The starting design is a 123-residue nanobody (VHH) directed at the UPF0235 protein BEH94_00945 from unclassified Candidatus Altiarchaeales.

Target sequence: MLEALKQSKSGTLIDIEVVPNSKKESMEYDSWTQRIKVKIKEPAVKGKANAGIIKKFTKLFGRCEIKIVSGNLSRKKTLLVSGGEVENISGILFNEIQRPEFSKQKPV

Starting binder sequence: QVQLVESGGGLVQAGGSLRLSCAASGRASGLAMMAWFRQAPGKEREFVAAVVLPDRTFYADSVKGRFTISRDNAKNTVFLQMNSLKPEDTAVYYCAADYILSRVTPASSYDYWGQGTQVTVSS

Co-folded model of the target and the binder:
């Protein structure tokens, strides 16, 4: 289990670092900071980055509620995945890190 | 910031075995991925195997069941046990590493590379 993840009473805590205004969305794990680095397209303006993070993780985990429990005004945030079991969440994140980047396809 | 040195290459008959080692020195703690790639003459460098945080392993289909990657975290050393070697395994084998856990198979995911060690499998 990556050191960015912790089991809590309410679910799984995820330590992330947000990179806003990215051309492509991606995830990777930085072993130095022990955070999931999350590149999002949203700008770093008045909660748009936070909304983008919640949207992305809600889509990724489906039925779990996502909250930012620390770092609302910081690029370094902690998320709570409500009711999420840490090993399942870890597996989903690992698979997302392995996904190929989106690429353009030529017209036929 | 990290230096990688491969060893253990050589000449072996088909069906034989070799064990490659890759020692990481310098800023070796905190490496998130360590991998083996290989390059045969006239071919592109291809992924062979990786060990990544927290403790997951990956193998190219061509080596699954024959090669085993392992890591000694205390010594920052990665090993590739190569069994049932075939002439097609003949290549220069490279150790690669990175501090970021990202996609494992592309060579572009790895910033740090060793010098390579020759493995030659005779028929």
């Amino acid at each position: 289990m990556l050191e960015a993840l912790k089991q809590s009473k309410s679910g799984t805590l995820i330590d992330i670092e947000v990179v806003p205004n990215s051309k492509k969305e991606s995830m990777e794990y930085d072993s130095w900071t022990q955070r999931i680095k999350v590149k999002i397209k949203e700008p770093a303006v008045k909660g748009k980055a936070n909304a983008g993070i919640i949207k992305k993780f809600t889509k990724l985990f489906g039925r779990c509620e996502i909250k930012i429990v620390s770092g609302n005004l910081s690029r370094k945030k902690t998320l709570l995945v409500s009711g999420g079991e840490v090993e399942n969440i870890s597996g989903i994140l690992f698979n997302e890190i392995q996904r190929p980047e989106f690429s353009k396809q030529k017209p036929v | 910031q990290v230096q990688l040195v491969e060893s253990g290459g050589g000449l072996v008959q088909a069906g034989g075995s070799l064990r490659l080692s890759c020692a990481a020195s310098g800023r070796a703690s905190g490496l998130a991925m360590m991998a083996w790639f290989r390059q045969a003459p006239g071919k592109e460098r291809e992924f062979v195997a990786a060990v990544v945080l927290p403790d997951r392993t990956f193998y190219a289909d061509s080596v699954k069941g024959r090669f085993t990657i392992s890591r000694d975290n205390a010594k920052n050393t990665v090993f590739l046990q190569m069994n049932s070697l075939k002439p097609e395994d003949t290549a220069v084998y490279y150790c690669a590493a990175d501090y970021i856990l990202s996609r494992v198979t592309p060579a572009s995911s790895y910033d740090y590379w060793g010098q390579g060690t020759q493995v030659t499998v005779s028929s």

All structures, and all judgments of stronger, weaker or unchanged binding, are computed rather than measured. Numbering runs sequentially along each chain and follows no antibody scheme.

The binder's CDR3 loop supplies most of the interface. Its Tyr99 and Leu101 form backbone-to-backbone hydrogen bonds with target Ser31 and Tyr29, respectively, and Leu101 rests among target Leu2, Tyr29, Phe94 and Ile97. Binder Ile100 lies against target Glu28 and Asp30, while binder Ser102, Arg103 and Val104 gather around target Gln98. CDR1 meets target Ser31 and Trp32, and CDR2 covers target Phe94 with Val52, Arg56 and Phe58.

## Variant 1: Gly30 and Tyr99

The binder receives lysine in place of Gly30 and serine in place of Tyr99. Both original residues hydrogen-bond to target Ser31 through their backbones. With these substitutions, predicted binding improves, and the variant becomes the current lead. The bonds persist, and Ser99 now rests against target Trp32. A smaller residue may let the indole ring approach, though either substitution could be responsible.

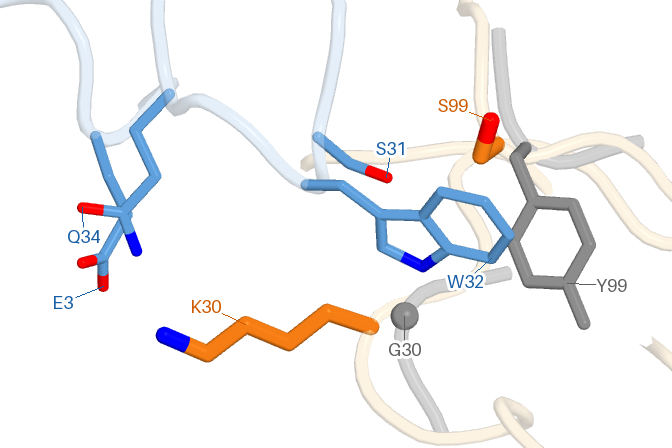
Serine in place of Tyr99 and lysine in place of Gly30, with old side chains gray, new ones orange, and target Glu3, Ser31, Trp32 and Gln34 blue. Here and below, any dashes link polar atoms that lie close in one sampled model; a bond that most other predictions lack is treated as absent in the text.

## Variant 2: Ile100, Leu101 and Val104

Asparagine replaces Ile100, beside target Glu28 and Asp30; methionine replaces Leu101, in the hydrophobic patch around target Tyr29; and glutamate replaces Val104, whose backbone bonds to target Gln98. Predicted affinity afterward stands far below that of the current lead. No reliable bound arrangement emerges. Making two nonpolar positions polar may unsettle the loop.

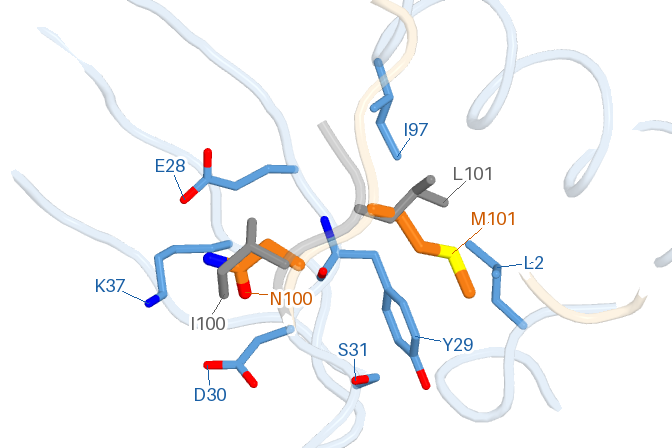
Methionine in place of Leu101 and asparagine in place of Ile100, overlaid on the earlier pose near target Glu28, Tyr29, Asp30 and Ile97.

## Variant 3: Arg27, Arg56 and Ile100

This variant has threonine in place of Arg27, isoleucine in place of Arg56 and valine in place of Ile100. The arginines touch target Trp32 and Phe94, respectively, and Ile100 touches target Glu28 and Asp30. In predicted binding, the advantage goes to the current lead by a wide margin. The variant cannot be placed with confidence, so the cause remains unresolved.

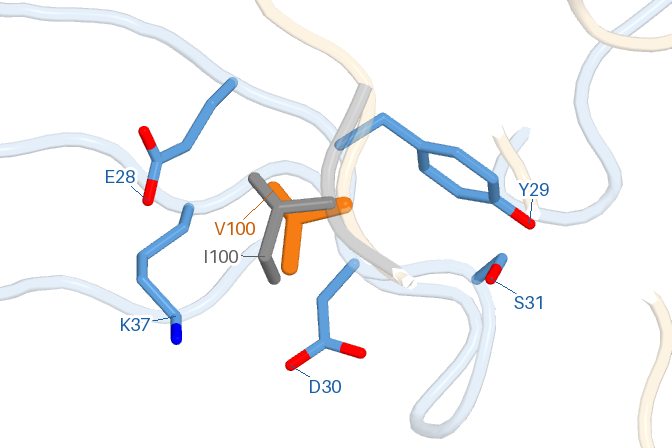
Valine in place of Ile100, overlaid on the earlier pose near target Glu28, Asp30 and Lys37.

## Variant 4: Arg27 and Ser102

Binder Arg27 leans on target Trp32, and the backbone of Ser102 bonds to target Gln98. The binder is modified through phenylalanine in place of Arg27 and tyrosine in place of Ser102, and its predicted affinity falls sharply. Its position on the target becomes uncertain. One or both rings may be hard to accommodate.

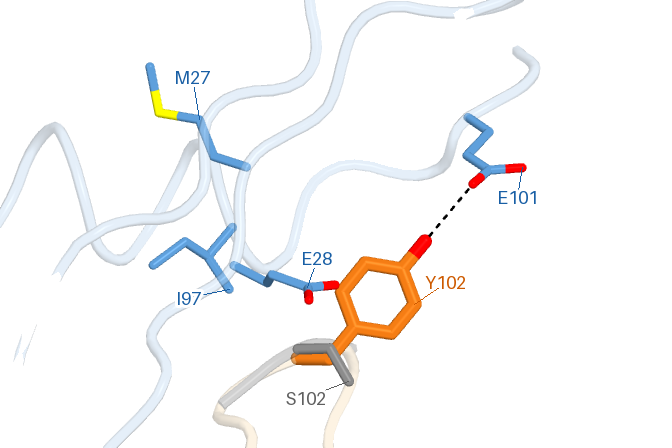
Tyrosine in place of Ser102, with target Met27, Glu28, Ile97 and Glu101.

## Variant 5: Arg56

A variant with tyrosine in place of Arg56, which lies against target Phe94, is compared with the current lead. Its computed binding is judged equivalent, and arginine stays. Tyr56 makes the same contact, suggesting that an aromatic ring and the hydrocarbon stem of arginine serve similarly here.

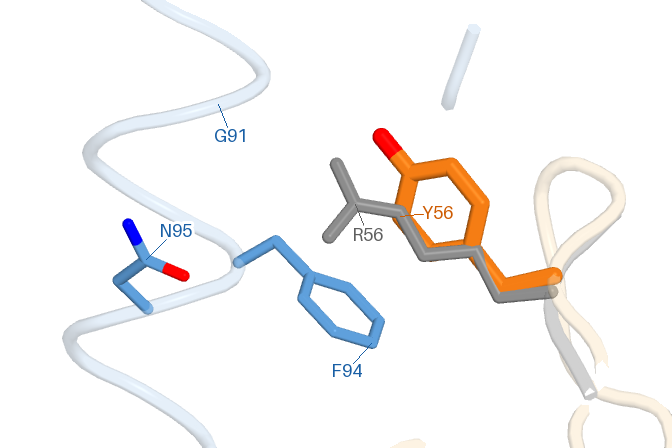
Tyrosine in place of Arg56, with target Gly91, Phe94 and Asn95.

## Variant 6: Asp111

Binder Asp111, in CDR3, makes no consistent contact with the target. With serine in its place, predicted binding improves, and this variant becomes the current lead. Ser111 has no regular partner on the target either, so contacts do not explain the gain. Removing a negative charge might act indirectly on the loop.

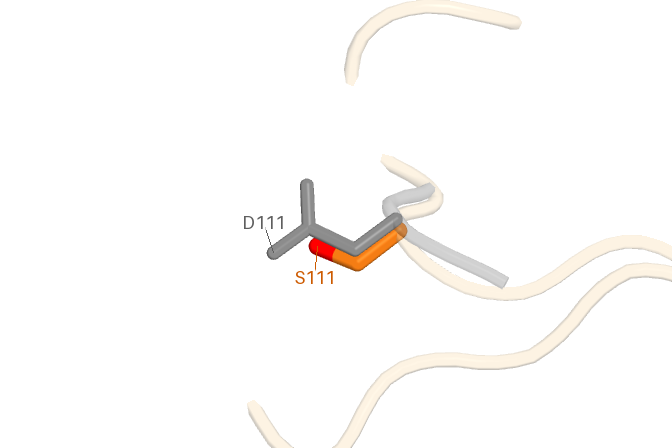
Serine in place of Asp111, with no target residue close enough to draw.

## Variant 7: Pro54 and Ser99

Arginine replaces Pro54, which touches target Met1 and Phe94, and threonine replaces Ser99, which engages target Ser31 and Trp32. Modelled affinity stands level with that of the current lead, and neither substitution is kept. Thr99 preserves the serine's contacts, while Arg54 has no lasting ones. Binder Leu53 gains target Leu2 and Tyr29 as Leu101 loses target Leu2, and binder Lys30 takes over from Val2 and Tyr112 against target Trp32. These exchanges may cancel.

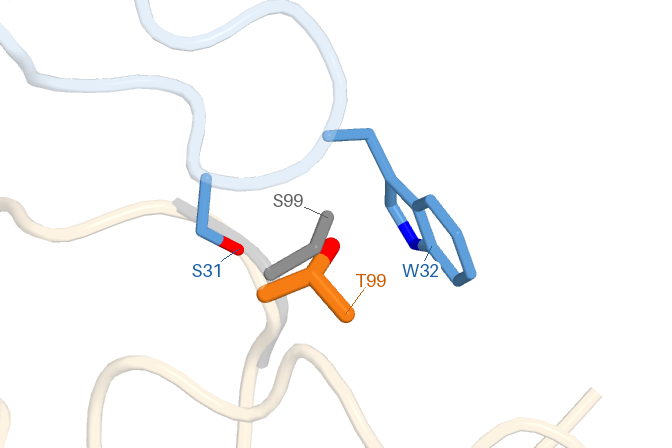
Threonine in place of Ser99, with target Ser31 and Trp32.

## Variant 8: Ser99, Leu101 and Val104

Tryptophan replaces Ser99, beside target Ser31 and Trp32; isoleucine replaces Leu101, in the hydrophobic patch; and asparagine replaces Val104, at target Gln98. The computed comparison strongly favors the current lead. The backbone bonds survive and Asn104 adds a hydrogen bond to target Gln98, but Ile101 reaches only Tyr29 of the patch. Isoleucine branches nearer the backbone than leucine and may fill this space poorly, although its effect is not isolated.

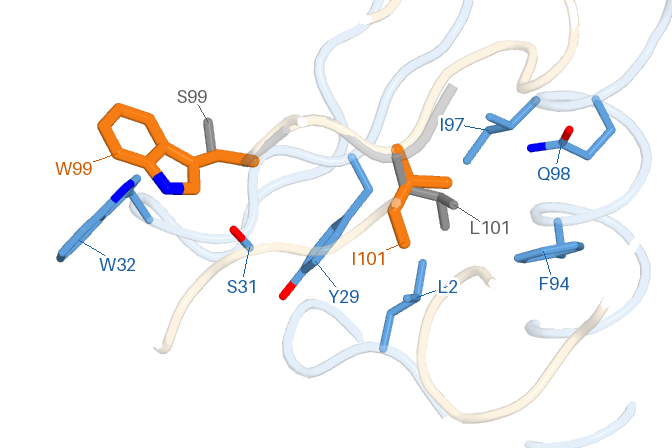
Isoleucine in place of Leu101 and tryptophan in place of Ser99, with target Tyr29, Ser31, Trp32, Phe94 and Ile97.

## Variant 9: Ala28

Binder Ala28, in CDR1, has no stable contact with the target. The binder is modified through threonine in its place, and predicted affinity falls, so alanine stays. Thr28 likewise makes no regular contact, and the interface offers no explanation for the loss.

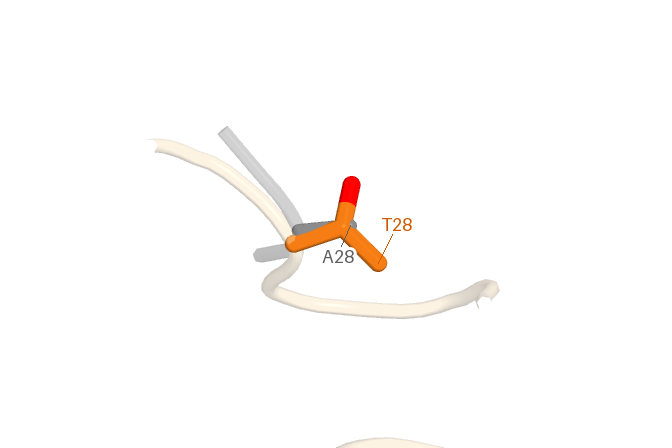
Threonine in place of Ala28, with no target residue close enough to draw.

## Variant 10: Leu31 and Val104

Phenylalanine replaces Leu31, which grazes target Ser31, and tyrosine replaces Val104, whose backbone bonds to target Gln98. Set against the current lead, the variant's predicted binding is judged far worse. Phe31 meets target Trp32, and neighboring CDR1 residues gain contacts too, but Tyr104 lies against target Gln98 without the backbone bond. That loss may outweigh the additions.

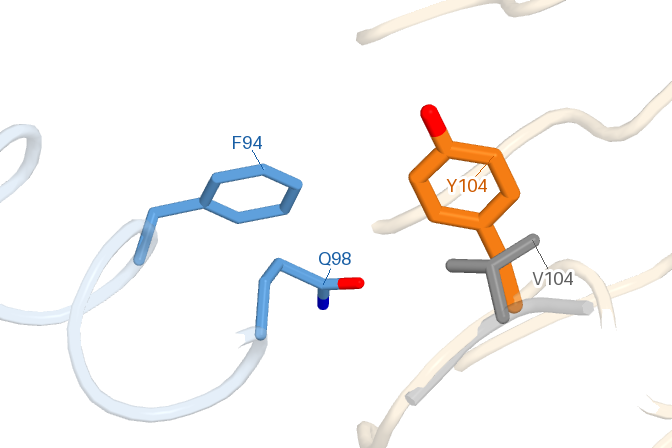
Tyrosine in place of Val104, with target Phe94 and Gln98.

## Variant 11: Arg103

Binder Arg103 stretches along target Gln98 and Pro100. With leucine in its place, predicted binding holds steady, and the current lead is retained. Leu103 keeps only the contact with target Gln98, suggesting that neither the positive charge nor the reach to the proline is essential.

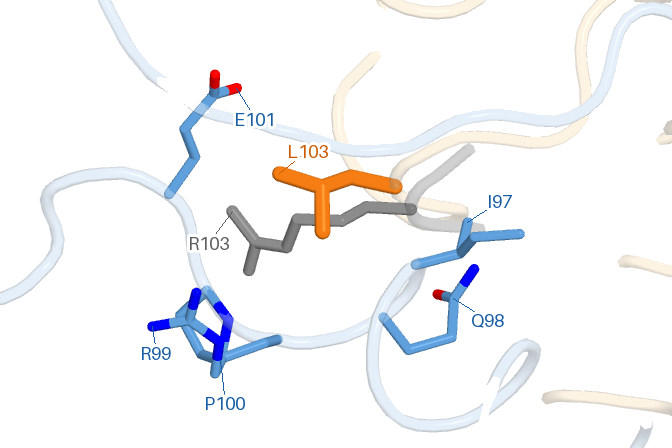
Leucine in place of Arg103, with target Gln98, Arg99 and Pro100.

## Variant 12: Arg27, Arg56 and Leu101

Serine replaces Arg27, on target Trp32; lysine replaces Arg56, on target Phe94; and phenylalanine replaces Leu101, in the hydrophobic patch. Expected affinity stands far below that of the current lead. Ser27 hardly reaches the tryptophan, while Lys56 keeps its contact. Phe101 trades target Leu2 for Gln98, and binder Phe58 moves from target Phe94 to Gln98. The new ring may crowd the patch, though shortening residue 27 could also matter.

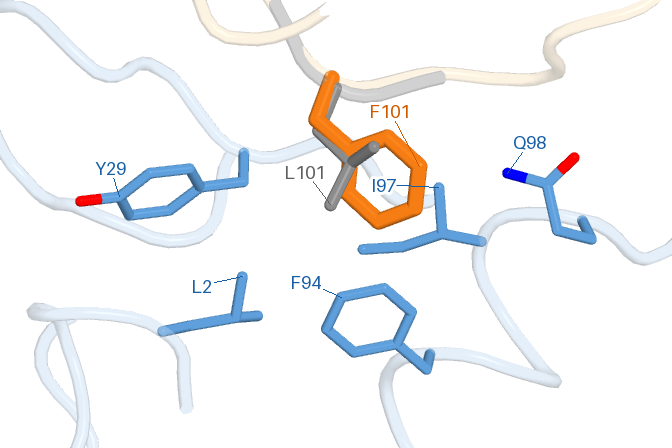
Phenylalanine in place of Leu101, with target Leu2, Tyr29, Phe94, Ile97 and Gln98.

## Variant 13: Pro54, Phe58 and Val104

Isoleucine replaces Pro54, on target Met1 and Phe94; glycine replaces Phe58, also on target Phe94; and proline replaces Val104, bonded to target Gln98. Predicted binding gives the current lead a large advantage. The binder shifts, Ile54 and Gly58 lose regular contact, and Pro104 only brushes the glutamine. Proline lacks an amide hydrogen and restricts the backbone, which plausibly costs the bond, while the CDR2 substitutions may add to the loss.

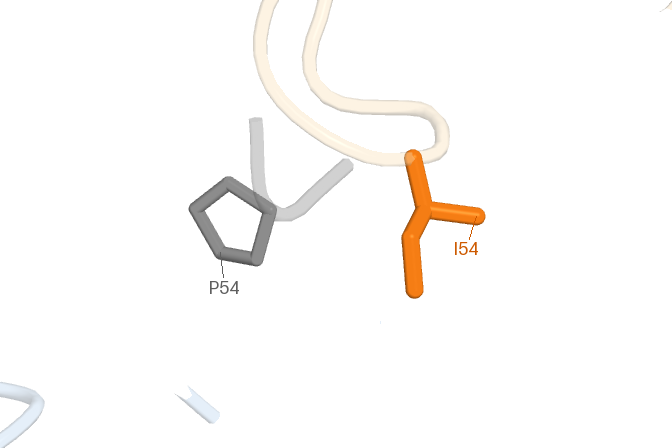
Isoleucine in place of Pro54, with the old binder overlaid on the new pose and no target residue close enough to draw.

## Variant 14: Arg56 and Ser108

Binder Arg56 touches target Phe94, whereas Ser108 has no consistent target partner. The binder is modified through lysine in place of Arg56 and glutamate in place of Ser108, and its computed affinity holds steady. Neither is carried forward. Glu108 gains no contact, and Lys56 still meets the phenylalanine, probably because its stem resembles that of arginine.

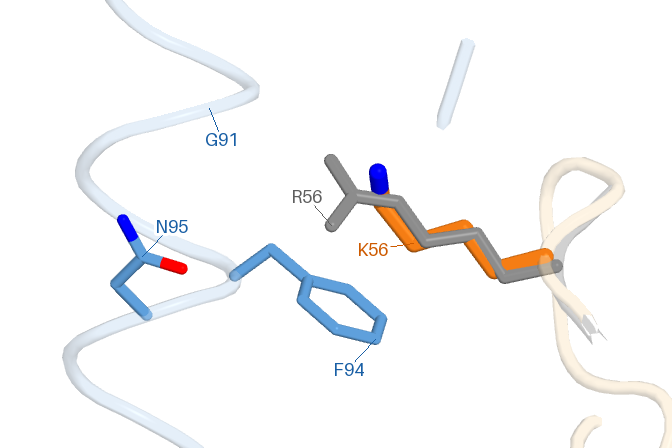
Lysine in place of Arg56, with target Gly91, Phe94 and Asn95.

## Variant 15: Thr57

A variant with leucine in place of Thr57, a CDR2 residue without lasting target contact, is compared with the current lead. Its predicted binding is judged equivalent, and threonine stays. Leu57 also finds no partner, so its added hydrophobic surface presumably goes unused.

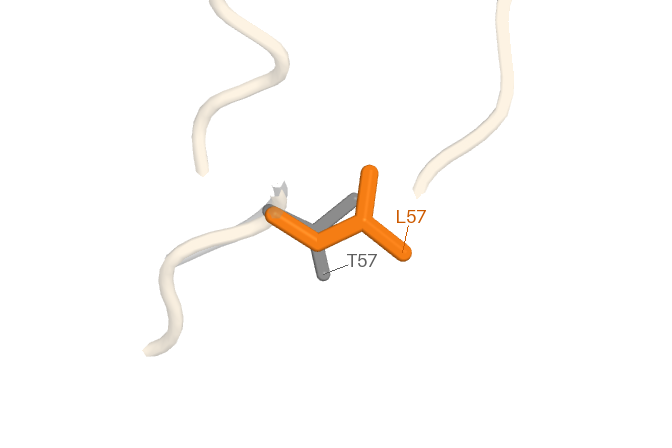
Leucine in place of Thr57, with no target residue close enough to draw.

## Variant 16: Leu53 and Arg56

Binder Leu53 skims target Leu2, Tyr29, Ser31 and Phe94, and Arg56 rests on that same phenylalanine. With tryptophan in place of Leu53 and methionine in place of Arg56, predicted binding weakens, and the current lead stands. Trp53 reaches target Glu3 and Met56 retains target Phe94, but binder Val52, Pro54 and Leu101 lose target Phe94, Met1 and Leu2, respectively. Since position 56 tolerates tyrosine and lysine, the bulky indole is the likelier cause.

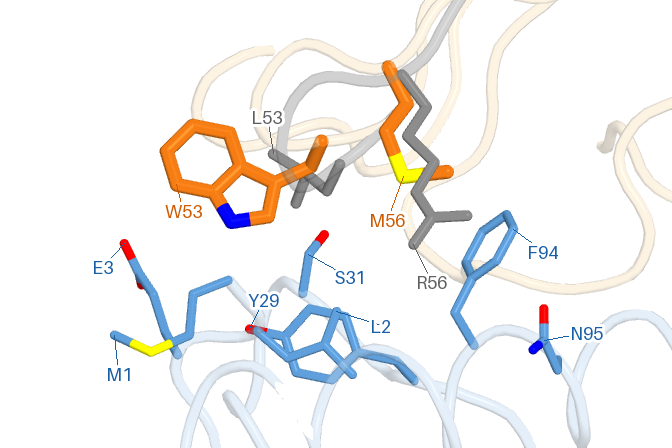
Tryptophan in place of Leu53 and methionine in place of Arg56, with target Met1, Leu2, Glu3, Tyr29 and Phe94.

## Variant 17: Arg27 and Leu101

Tyrosine replaces Arg27, on target Trp32, and asparagine replaces Leu101, among target Leu2, Tyr29, Phe94 and Ile97. Predicted affinity afterward stands far below that of the current lead. No dependable model of the complex results. Burying a polar amide in the hydrophobic patch is probably costly, though the tyrosine may contribute.

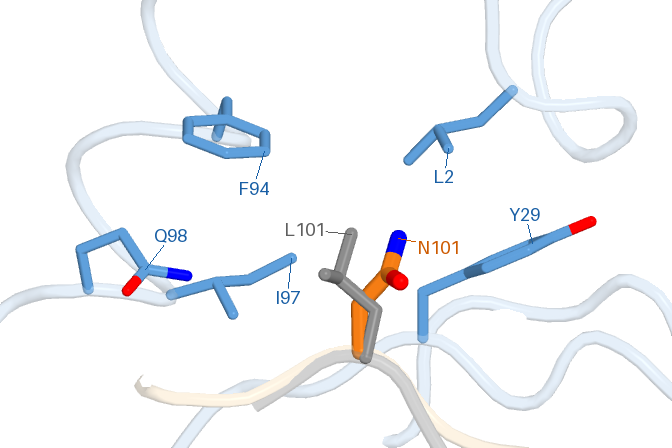
Asparagine in place of Leu101, overlaid on the earlier pose near target Leu2, Tyr29, Phe94 and Ile97.

## Variant 18: Ala32, Phe58 and Asp98

Valine replaces Ala32, which grazes target Ser31; methionine replaces Phe58, on target Phe94; and serine replaces Asp98, which lacks regular target contact. In predicted binding, the advantage goes to the variant, which becomes the current lead. Val32 lightly touches target Tyr29 and Ser31, Met58 only brushes target Phe94, and Ser98 gains no partner. Binder Lys30 meets target Trp32 as Val2 and Ser99 leave it. These contacts do not readily explain the gain, which may reflect loop shape or charge.

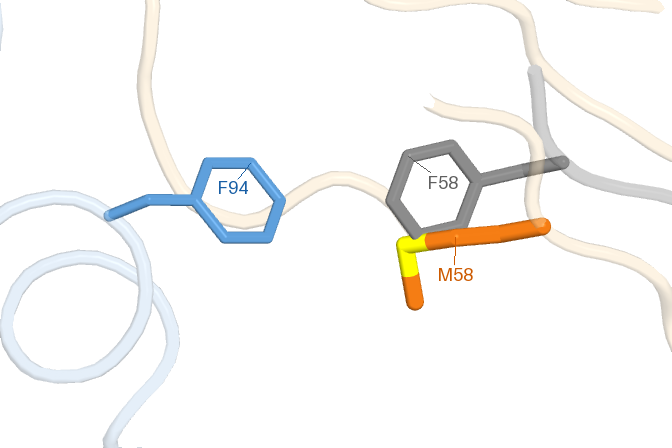
Methionine in place of Phe58, with target Phe94.

## The resulting design

Variant 18 is the best design overall, with predicted binding far better than that of the start. It carries Lys30 and Ser99 from variant 1, Ser111 from variant 6, and its own Val32, Met58 and Ser98.

Final binder sequence: QVQLVESGGGLVQAGGSLRLSCAASGRASKLVMMAWFRQAPGKEREFVAAVVLPDRTMYADSVKGRFTISRDNAKNTVFLQMNSLKPEDTAVYYCAASSILSRVTPASSYSYWGQGTQVTVSS

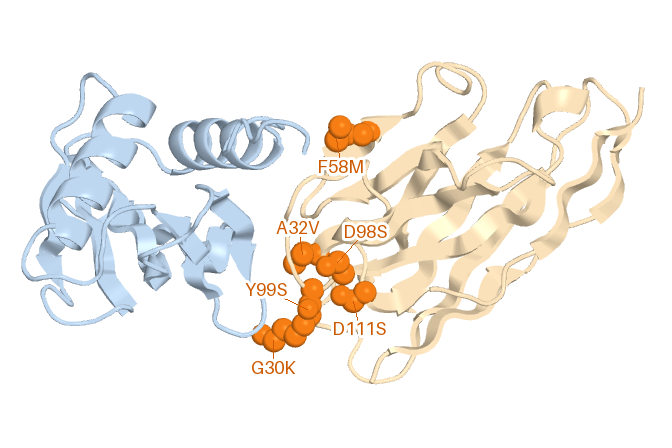
The whole final complex, with the target pale blue, the binder pale orange, and side chains that differ from the start as orange spheres.

## What this target wants from a binder

The predictions favor a CDR3 whose backbone bonds to target Ser31 and Tyr29 through positions 99 and 101, and to target Gln98 through positions 102 and 104. The favored side chains are serine or threonine at 99, isoleucine at 100, serine at 102 and valine at 104, with leucine at 101 fitting against target Tyr29, Phe94 and Ile97. On the flanks, the long side chains of binder Arg27 and Lys30 lie against target Trp32, while binder Val52 and Arg56 cover target Phe94. Position 56 also accepts lysine or tyrosine, and position 103 accepts leucine.

Every variant altering binder Arg27, Ile100, Leu101, Ser102 or Val104 is predicted to bind far worse. Each carries several substitutions, so these residues are best preserved as a group. The predictions also discourage threonine at 28 and, less certainly, a bulky ring at 53. They favor serine over aspartate outside the direct interface, on its own at binder position 111 and together with other substitutions at 98.